Scientist: How does this starting nanobody sit on its target, a SUF system NifU family Fe-S cluster assembly protein from Chloroflexota?

Target: MALNLLSGILAMAQTKLDNLYKNSTILDHCRFPRNSSPISKIDFSGNAINPFCGDEVHFDLSLNDHLCIEEIRFEGEGCAITLASGSMISDYIKGMSIEEVSVFTEKFRLDMQTNSRKSFHNESDIFVLYDVMAFPVRIKCVLLACSALENLH

Nanobody: EVQLVESGGGLVQPGGSLTLSCAASGSISIFNVMAWYRQAPGKKRELVAGIYKNGLIYYMDSVKGRFTISRDNAKNSVYLQMNSLRAEDTAVYYCAAIRFLGPGGRDLLVYWGQGTLVTVSS

The predicted pose of the binder on its target:
């Protein structure tokens, strides 16, 4: 009885993870990452690497005269969730000041870590990333982009 | 309310150097960015350099490697060291104190100094 239930729970969890990777929004961003072209002016850069799996996210930022992001380059390597997260976040933060980006990463990290859907609505592609909360091991993939933005140079 | 007073402007030959200073009447630690802007006659005001509260520094492309922004929080002062000056650097230079307000840091409040004239002439 208990072993059969555990086996069924594990099989369901694998099916749910497979469905996440088949999500059309995630696949679109993984296959066609936004903001992947080089930008002509780099004012700040950020990078983060997961040392255990080698996933990497890199951002280059160009600011306008109002200190808001005018151009952004995203570059990533890793699983589909890492790529989709970086791509989605690169679109979401266009036009933000560095201070707004800091507020965004703080709120998004808190939501992902507390299993809360408080800060963002389903009108943005990044809302789909909340579904990753069901897979705690994959939360690090989502948050790697936030780590890159938290260490701008 | 803060008042900003620039000094250090003047006439200088191409290739010369100037140091601009901005003295604030109160603490500059409350501002997200302290910045230098400039405006030449007939042109839009442009951001030259900025120093963020966390130490991050911005430069416009044409001044990178020639200009250095710094600050002294204890003296409530911001500086712009200007080296290898060119004719196109001729402008009125303004100190700015920038605070981001409101939800998400979206509202912008800027305090301006009165400006200091820099003339680079051969």
């Amino acid at each position: 009885m208990a072993l059969n239930l555990l086996s069924g729970i594990l099989a369901m969890a694998q099916t749910k993870l497979d469905n996440l990777y088949k999500n059309s929004t995630i696949l679109d961003h993984c296959r066609f990452p936004r903001n992947s072209s080089p930008i002509s002016k780099i004012d700040f850069s950020g990078n983060a690497i997961n040392p255990f799996c080698g996933d990497e996210v890199h951002f280059d930022l160009s600011l306008n005269d109002h200190l808001c992001i005018e151009e952004i380059r995203f570059e990533g390597e890793g699983c589909a969730i890492t790529l989709a997260s970086g791509s989605m976040i690169s679109d979401y933060i266009k036009g933000m000041s560095i201070e707004e980006v800091s507020v965004f990463t703080e709120k998004f990290r808190l939501d992902m870590q507390t299993n809360s859907r408080k800060s963002f609505h389903n009108e943005s592609d990044i809302f789909v990333l909340y579904d990753v909360m069901a897979f705690p091991v994959r939360i690090k993939c989502v948050l790697l982009a936030c780590s890159a933005l938290e260490n701008l140079h | 309310e803060v008042q900003l007073v620039e000094s250090g402007g003047g006439l200088v030959q191409p290739g010369g150097s100037l140091t601009l200073s901005c003295a604030a009447s109160g603490s500059i630690s409350i501002f997200n960015v302290m910045a230098w802007y400039r405006q030449a006659p007939g042109k839009k005001r442009e951001l030259v350099a900025g120093i963020y509260k966390n130490g991050l520094i911005y430069y416009m492309d044409s001044v990178k490697g020639r200009f250095t922004i710094s600050r002294d929080n204890a003296k409530n002062s911001v500086y712009l060291q200007m080296n290898s000056l060119r004719a196109e650097d001729t402008a009125v230079y303004y100190c700015a104190a920038i605070r981001f307000l409101g939800p998400g840091g979206r509202d912008l409040l800027v305090y301006w100094g009165q400006g200091t004239l820099v003339t680079v002439s051969s």

Colleague: The structures and binding outcomes are all computed predictions, not measurements. Numbering runs sequentially along each chain, without an antibody scheme.

In CDR2, Tyr52 and Leu56 lie against target Phe44, and Tyr58 meets target Asp43 and Leu63. CDR1 Val33 and framework Leu47 touch target Leu67, while framework Tyr37 hydrogen-bonds to the backbone of target Asp65. In CDR3, Phe100 rests on target Ser97 and Glu99, and Arg106 forms a salt bridge with target Glu100.

Scientist: What happens if the binder takes Tyr52 to Met, Phe100 to Ser and Gly104 to Lys?

Colleague: Computed binding goes up, and this variant becomes the baseline. The pose shifts. Flexible Met52 keeps target Phe44 and Ile98 and adds Leu67, a nonpolar patch that plausibly suits it. Ser100 gives up the ring's packing. In CDR3, Lys104 lies along target Gly95 and Met96, hydrogen-bonds to the backbone of target Tyr92, and uses its own backbone to bond with target Glu100. No single change can take the credit.

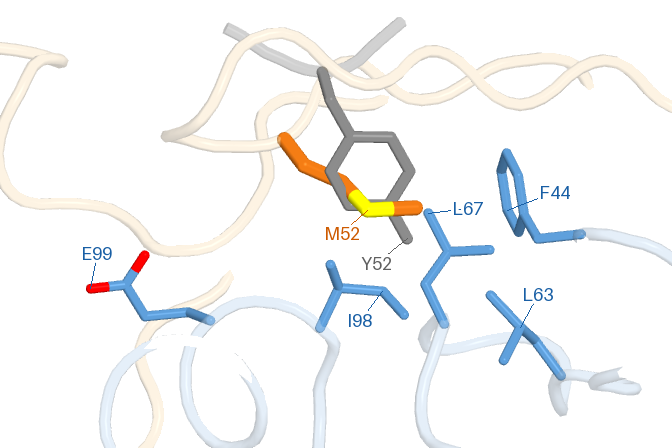
Binder Tyr52 to Met, with the old side chain gray, the new one orange, and target residues including Phe44, Leu67 and Ile98 blue. Each close-up shows one of several predicted models, with close polar atoms joined by dashes; the discussion ignores those that don't recur across predictions.

Scientist: From there, what about Asn32 to Asp, Met52 to Phe and Pro103 to Arg?

Colleague: Predicted affinity decreases sharply, and no reliable placement emerges. A rigid ring may not fit where Met52 meets target Phe44, Leu67 and Ile98, or losing proline may loosen CDR3, but these are guesses.

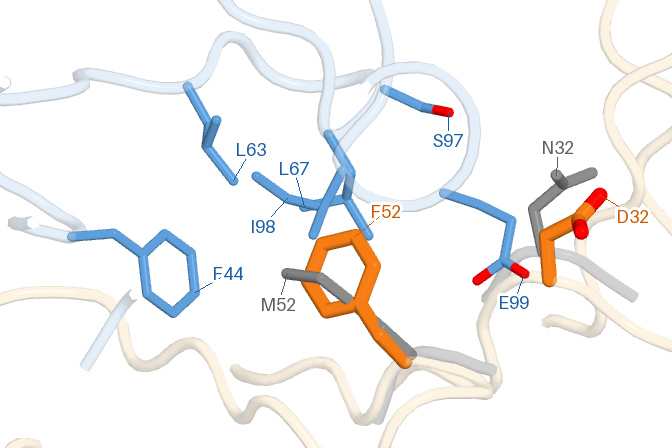
Binder Met52 to Phe and Asn32 to Asp, with target Phe44, Leu67, Ile98 and Glu99.

Scientist: And Val33 to Trp, Ile98 to Thr and Pro103 to Arg?

Colleague: That scores far below the baseline, with no trustworthy pose. Val33 fits against target Leu67, where tryptophan may be too bulky. The binder's own Ile98, in CDR3, leans on target His66, and threonine would offer less nonpolar surface.

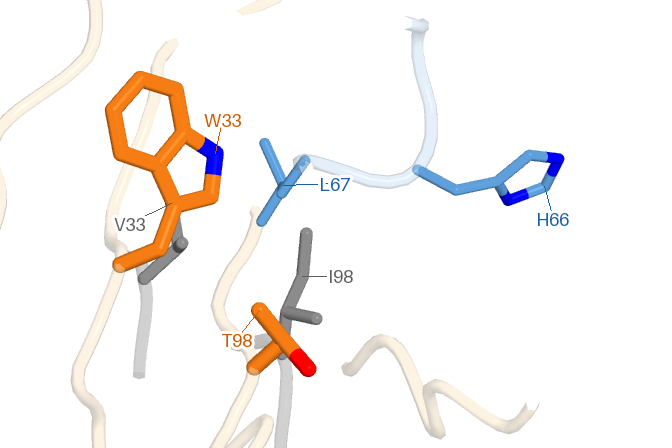
Binder Val33 to Trp and Ile98 to Thr, beside target His66 and Leu67.

Scientist: How do Met52 to Leu, Lys104 to Gly and Leu108 to Phe fare?

Colleague: They are strongly disfavored by the calculation, and the binder's position becomes uncertain. Glycine has no side chain to reach target Tyr92 as lysine does. The other changes reshape residues already in contact, including CDR3 Leu108 on target His66, so any of them could contribute.

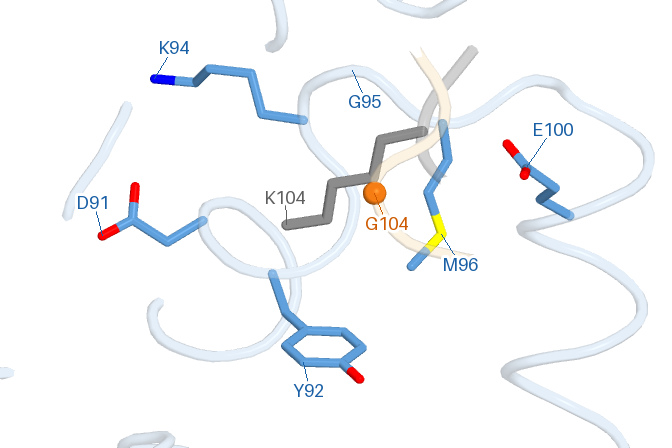
Binder Lys104 to Gly, with target Tyr92, Gly95, Met96 and Glu100.

Scientist: What about Ser100 to Asn with Gly105 to Val?

Colleague: Computed binding goes down steeply, leaving no dependable structure. Both original CDR3 residues only graze the target, so their contacts don't explain it. Perhaps the loop needs a backbone shape that glycine permits and branched valine resists.

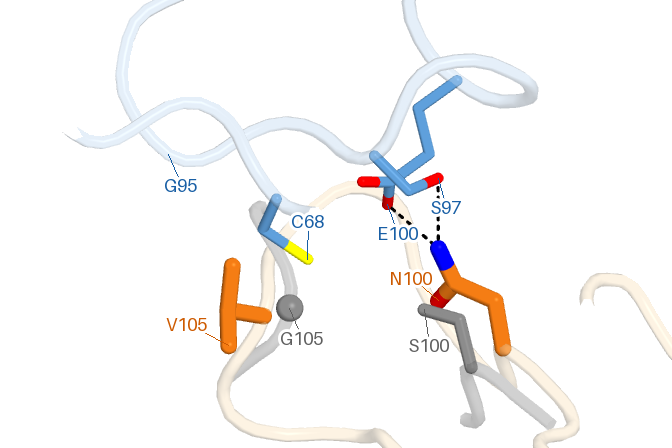
Binder Gly105 to Val and Ser100 to Asn, near target Cys68, Gly95, Ser97 and Glu100.

Scientist: Suppose the changes are Asn32 to Leu, Leu56 to Ile and Lys104 to Thr?

Colleague: Predicted affinity is much lower, and the pose is unresolved. Threonine is probably too short to reproduce lysine's reach to target Tyr92. Isoleucine branches closer to the backbone than Leu56, which could disturb the fit against target Phe44 and Ile98.

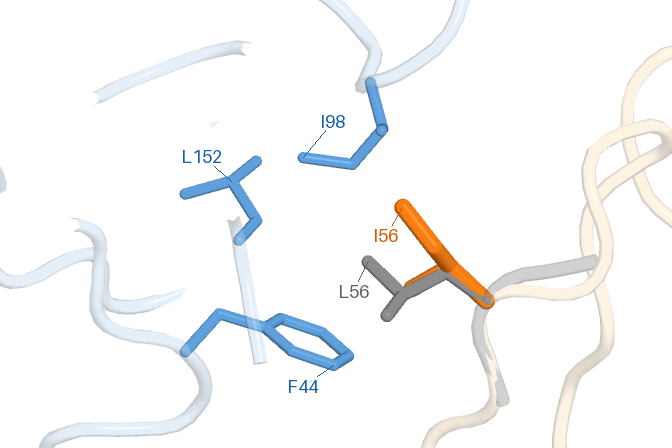
Binder Leu56 to Ile, laid onto the baseline pose beside target Phe44, Ile98 and Leu152.

Scientist: What comes of Asn54 to Asp, Tyr58 to Glu and Pro103 to Glu?

Colleague: The variant scores far below the baseline and cannot be placed confidently. Tyr58 rests on target Asp43 and Leu67, and Pro103 sits near target Glu100. Adding negative charges beside an already acidic surface plausibly causes repulsion.

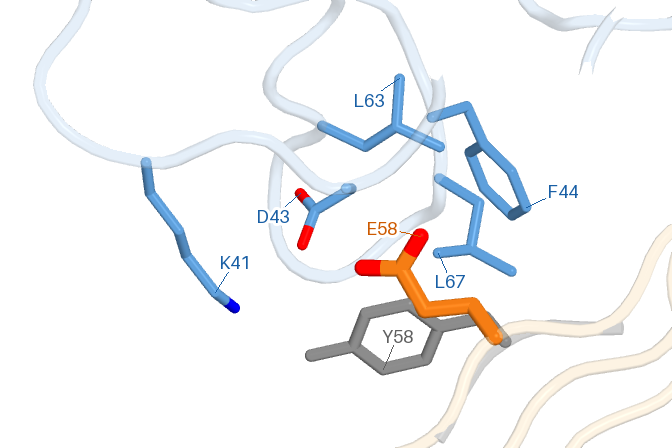
Binder Tyr58 to Glu, laid onto the baseline pose near target Lys41, Asp43 and Leu67.

Scientist: And Asn32 to Asp with Tyr58 to Met?

Colleague: Predicted affinity decreases. In CDR1, Asp32 gains a hydrogen bond to target Ser97 but presses against the like-charged target Glu99. Met58 keeps the tyrosine's partners and adds target Leu63. Elsewhere, some contacts form, while binder Leu47 loses target Asp65 and binder Leu56 loses target Ile98. Charge repulsion or the missing ring may outweigh the gains.

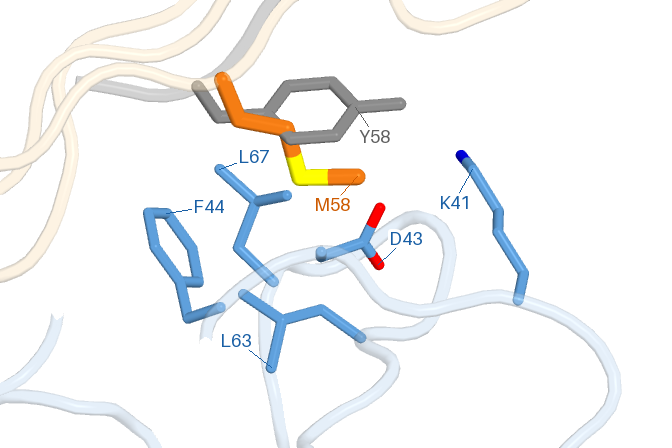
Binder Tyr58 to Met, with target Asp43, Leu63 and Leu67.

Scientist: How about Asn54 to Ser and Lys104 to Arg?

Colleague: Computed binding goes down. In CDR2, Ser54 still brushes target Ile98 but loses a faint contact with target Ser102. Arg104 retains lysine's contacts and adds a hydrogen bond to the backbone of target Lys94. These contacts don't readily explain the decline.

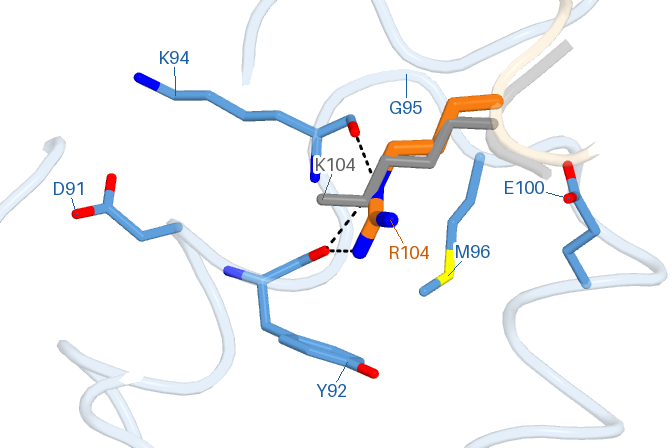
Binder Lys104 to Arg, beside target Tyr92, Lys94, Gly95 and Met96.

Scientist: What do Ile57 to Leu, Ser100 to Phe and Pro103 to Arg do?

Colleague: They are heavily disfavored by the calculation, which finds no convincing pose. CDR2 Ile57 only skims target Phe44, and the other two residues skim target Glu100. Every variant so far with Arg103 fares this way, suggesting a loop effect, though that change never appears alone.

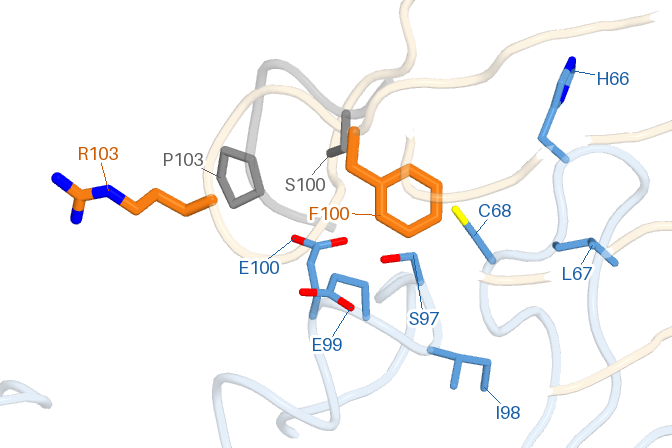
Binder Pro103 to Arg and Ser100 to Phe, laid onto the baseline pose near target His66, Ser97 and Glu100.

Scientist: And Tyr58 to Thr, Gly105 to Asn and Val110 to Gly?

Colleague: Predicted affinity is far lower, with the placement in doubt. Threonine lacks the ring that covers target Asp43 and Leu67. Binder Gly105 and Val110 hardly meet the target, but removing one glycine and adding another could alter how CDR3 bends.

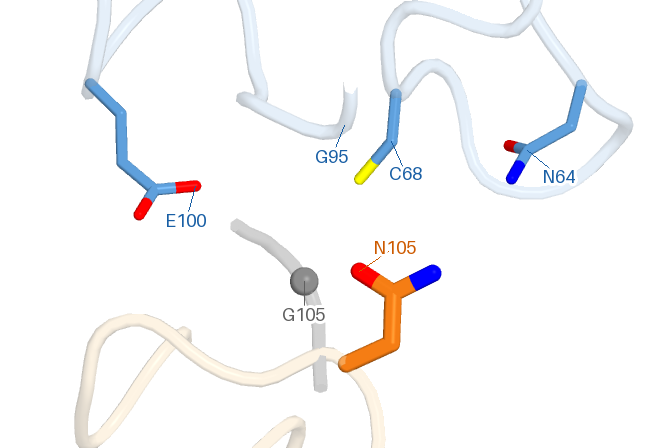
Binder Gly105 to Asn, laid onto the baseline pose by target Cys68, Gly95 and Glu100.

Scientist: What about Asn54 to Tyr with Leu108 to Ile?

Colleague: It scores below the baseline. Tyr54 now reaches target Glu99, and Ile108 touches target His66 just as leucine does. The contacts give no clear reason for the loss.

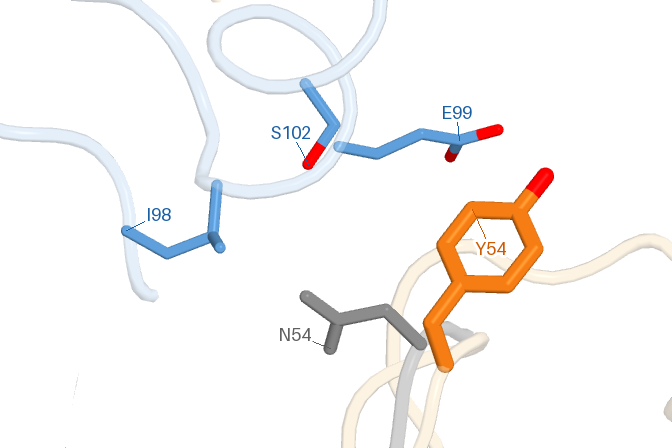
Binder Asn54 to Tyr, with target Ile98, Glu99 and Ser102.

Scientist: How does Val33 to Tyr with Pro103 to His compare?

Colleague: Predicted affinity is lower. Tyr33 keeps target Leu67, lies against target His66 and hydrogen-bonds to its backbone. However, binder Ile98 loses that histidine, so the ring may simply displace an existing contact. His103 finds no lasting partner and lacks proline's restraint on the loop.

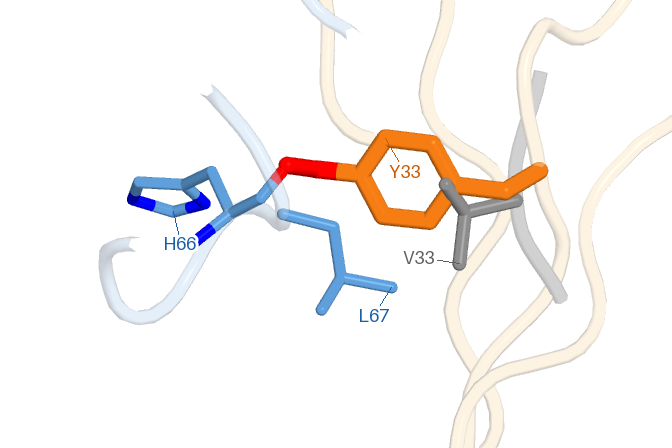
Binder Val33 to Tyr, next to target His66 and Leu67.

Scientist: And Gly102 to His, Pro103 to Phe and Gly105 to Lys?

Colleague: Computed binding goes down greatly, without a credible pose. The original residues make only glancing contact around target Glu100. Their likelier role is shaping the turn that presents binder Lys104, which bulky replacements could distort.

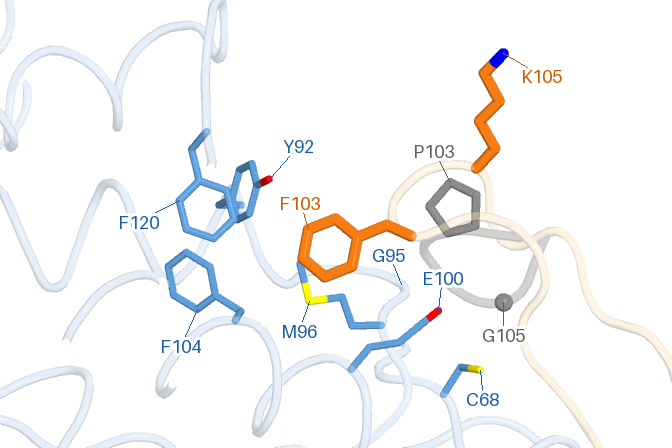
Binder Pro103 to Phe and Gly105 to Lys, with target Tyr92, Gly95, Met96 and Glu100.

Scientist: What about Ser100 to Tyr with Lys104 to Arg?

Colleague: Predicted affinity increases, and both changes join Met52 in the baseline. Where serine scarcely reaches the target, Tyr100 lies on target Cys68 and Ser97 and hydrogen-bonds to the backbone of target His66. Arg104 again adds the bond to the backbone of target Lys94, while binder Leu56 loses target Ile98. Since Arg104 is disfavored alongside Ser54, tyrosine seems a likely contributor, but neither change is isolated.

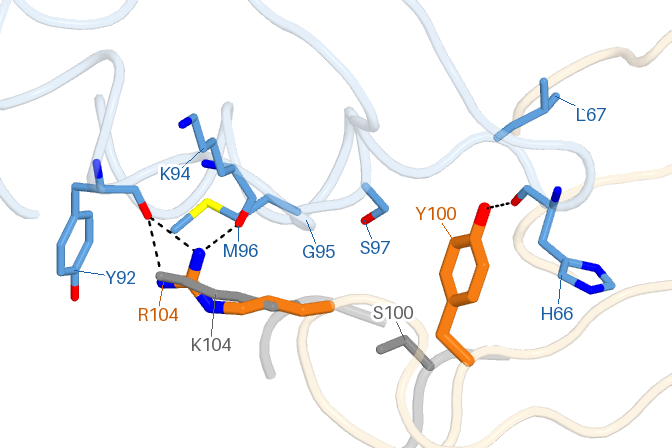
Binder Lys104 to Arg and Ser100 to Tyr, with target His66, Tyr92, Lys94 and Ser97.

Scientist: From there, how do Met52 to Leu, Pro103 to Tyr and Leu108 to Arg fare?

Colleague: The variant is disfavored by the calculation. Leu52 keeps target Ile98 but loses Phe44 and Leu67, suggesting that methionine's longer, unbranched chain spans the patch better. Tyr103 only brushes the target. Arg108 gains a hydrogen bond to target His66, which apparently doesn't compensate.

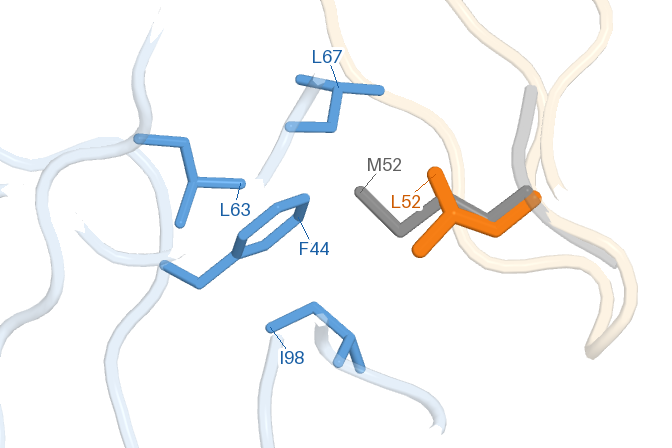
Binder Met52 to Leu, among target Phe44, Leu63, Leu67 and Ile98.

Scientist: And Tyr100 to Phe with Arg104 to Gly?

Colleague: That scores far below the baseline. Phe100 still covers target Cys68 and Ser97 but, lacking the hydroxyl, loses the bond to target His66. Gly104 keeps only its backbone bond to target Glu100, giving up target Tyr92, Lys94, Gly95 and Met96. Binder Leu56 regains target Ile98, but the CDR3 losses together probably matter more.

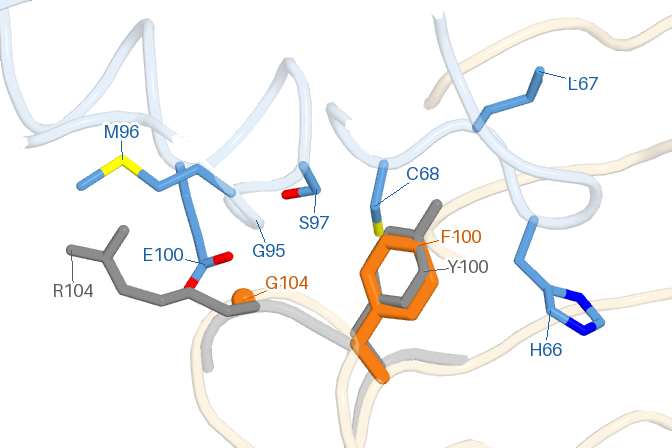
Binder Arg104 to Gly and Tyr100 to Phe, with target His66, Cys68, Met96 and Glu100.

Scientist: Which design comes out best overall?

Colleague: The one that differs from the start by Tyr52 to Met, Phe100 to Tyr and Gly104 to Arg. Its predicted affinity is far higher than the starting design's, though confidence in the modelled interface is only moderate.

Its sequence is: EVQLVESGGGLVQPGGSLTLSCAASGSISIFNVMAWYRQAPGKKRELVAGIMKNGLIYYMDSVKGRFTISRDNAKNSVYLQMNSLRAEDTAVYYCAAIRYLGPRGRDLLVYWGQGTLVTVSS

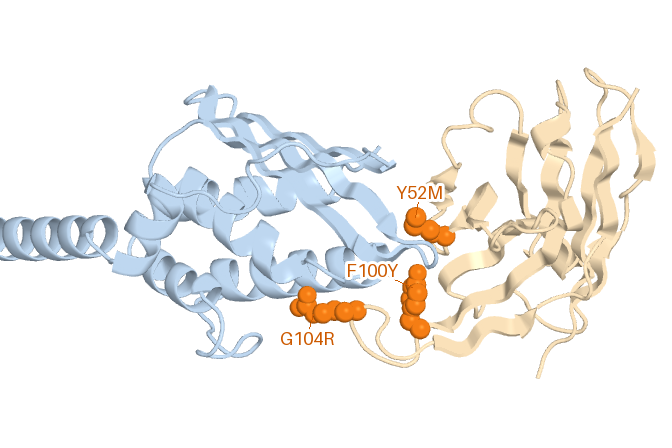
The whole final complex, with the target pale blue, the binder pale orange and side chains that differ from the start as orange spheres.

Scientist: So what does this target want from a binder?

Colleague: The changes always come in groups, so each preference is an inference. The predictions favor a flexible nonpolar side chain at binder position 52, with methionine spanning target Phe44, Leu67 and Ile98. At binder position 100, they favor a ring with a hydroxyl that can reach the backbone of target His66. At 104, they favor a long hydrogen-bond donor, such as arginine, that lies along target Gly95 and Met96 and reaches the backbone of target Tyr92 and Lys94. Binder Val33, Tyr37, Leu47, Leu56, Tyr58 and Leu108 supply the surrounding contacts.

The predictions disfavor variants that shorten binder residue 104, replace binder Pro103 or Gly105, enlarge binder Val33, or put acidic groups near target Asp43, Glu99 and Glu100. Several variants gain a hydrogen bond and still score lower, so a new contact seems most useful when the existing packing and loop shape survive.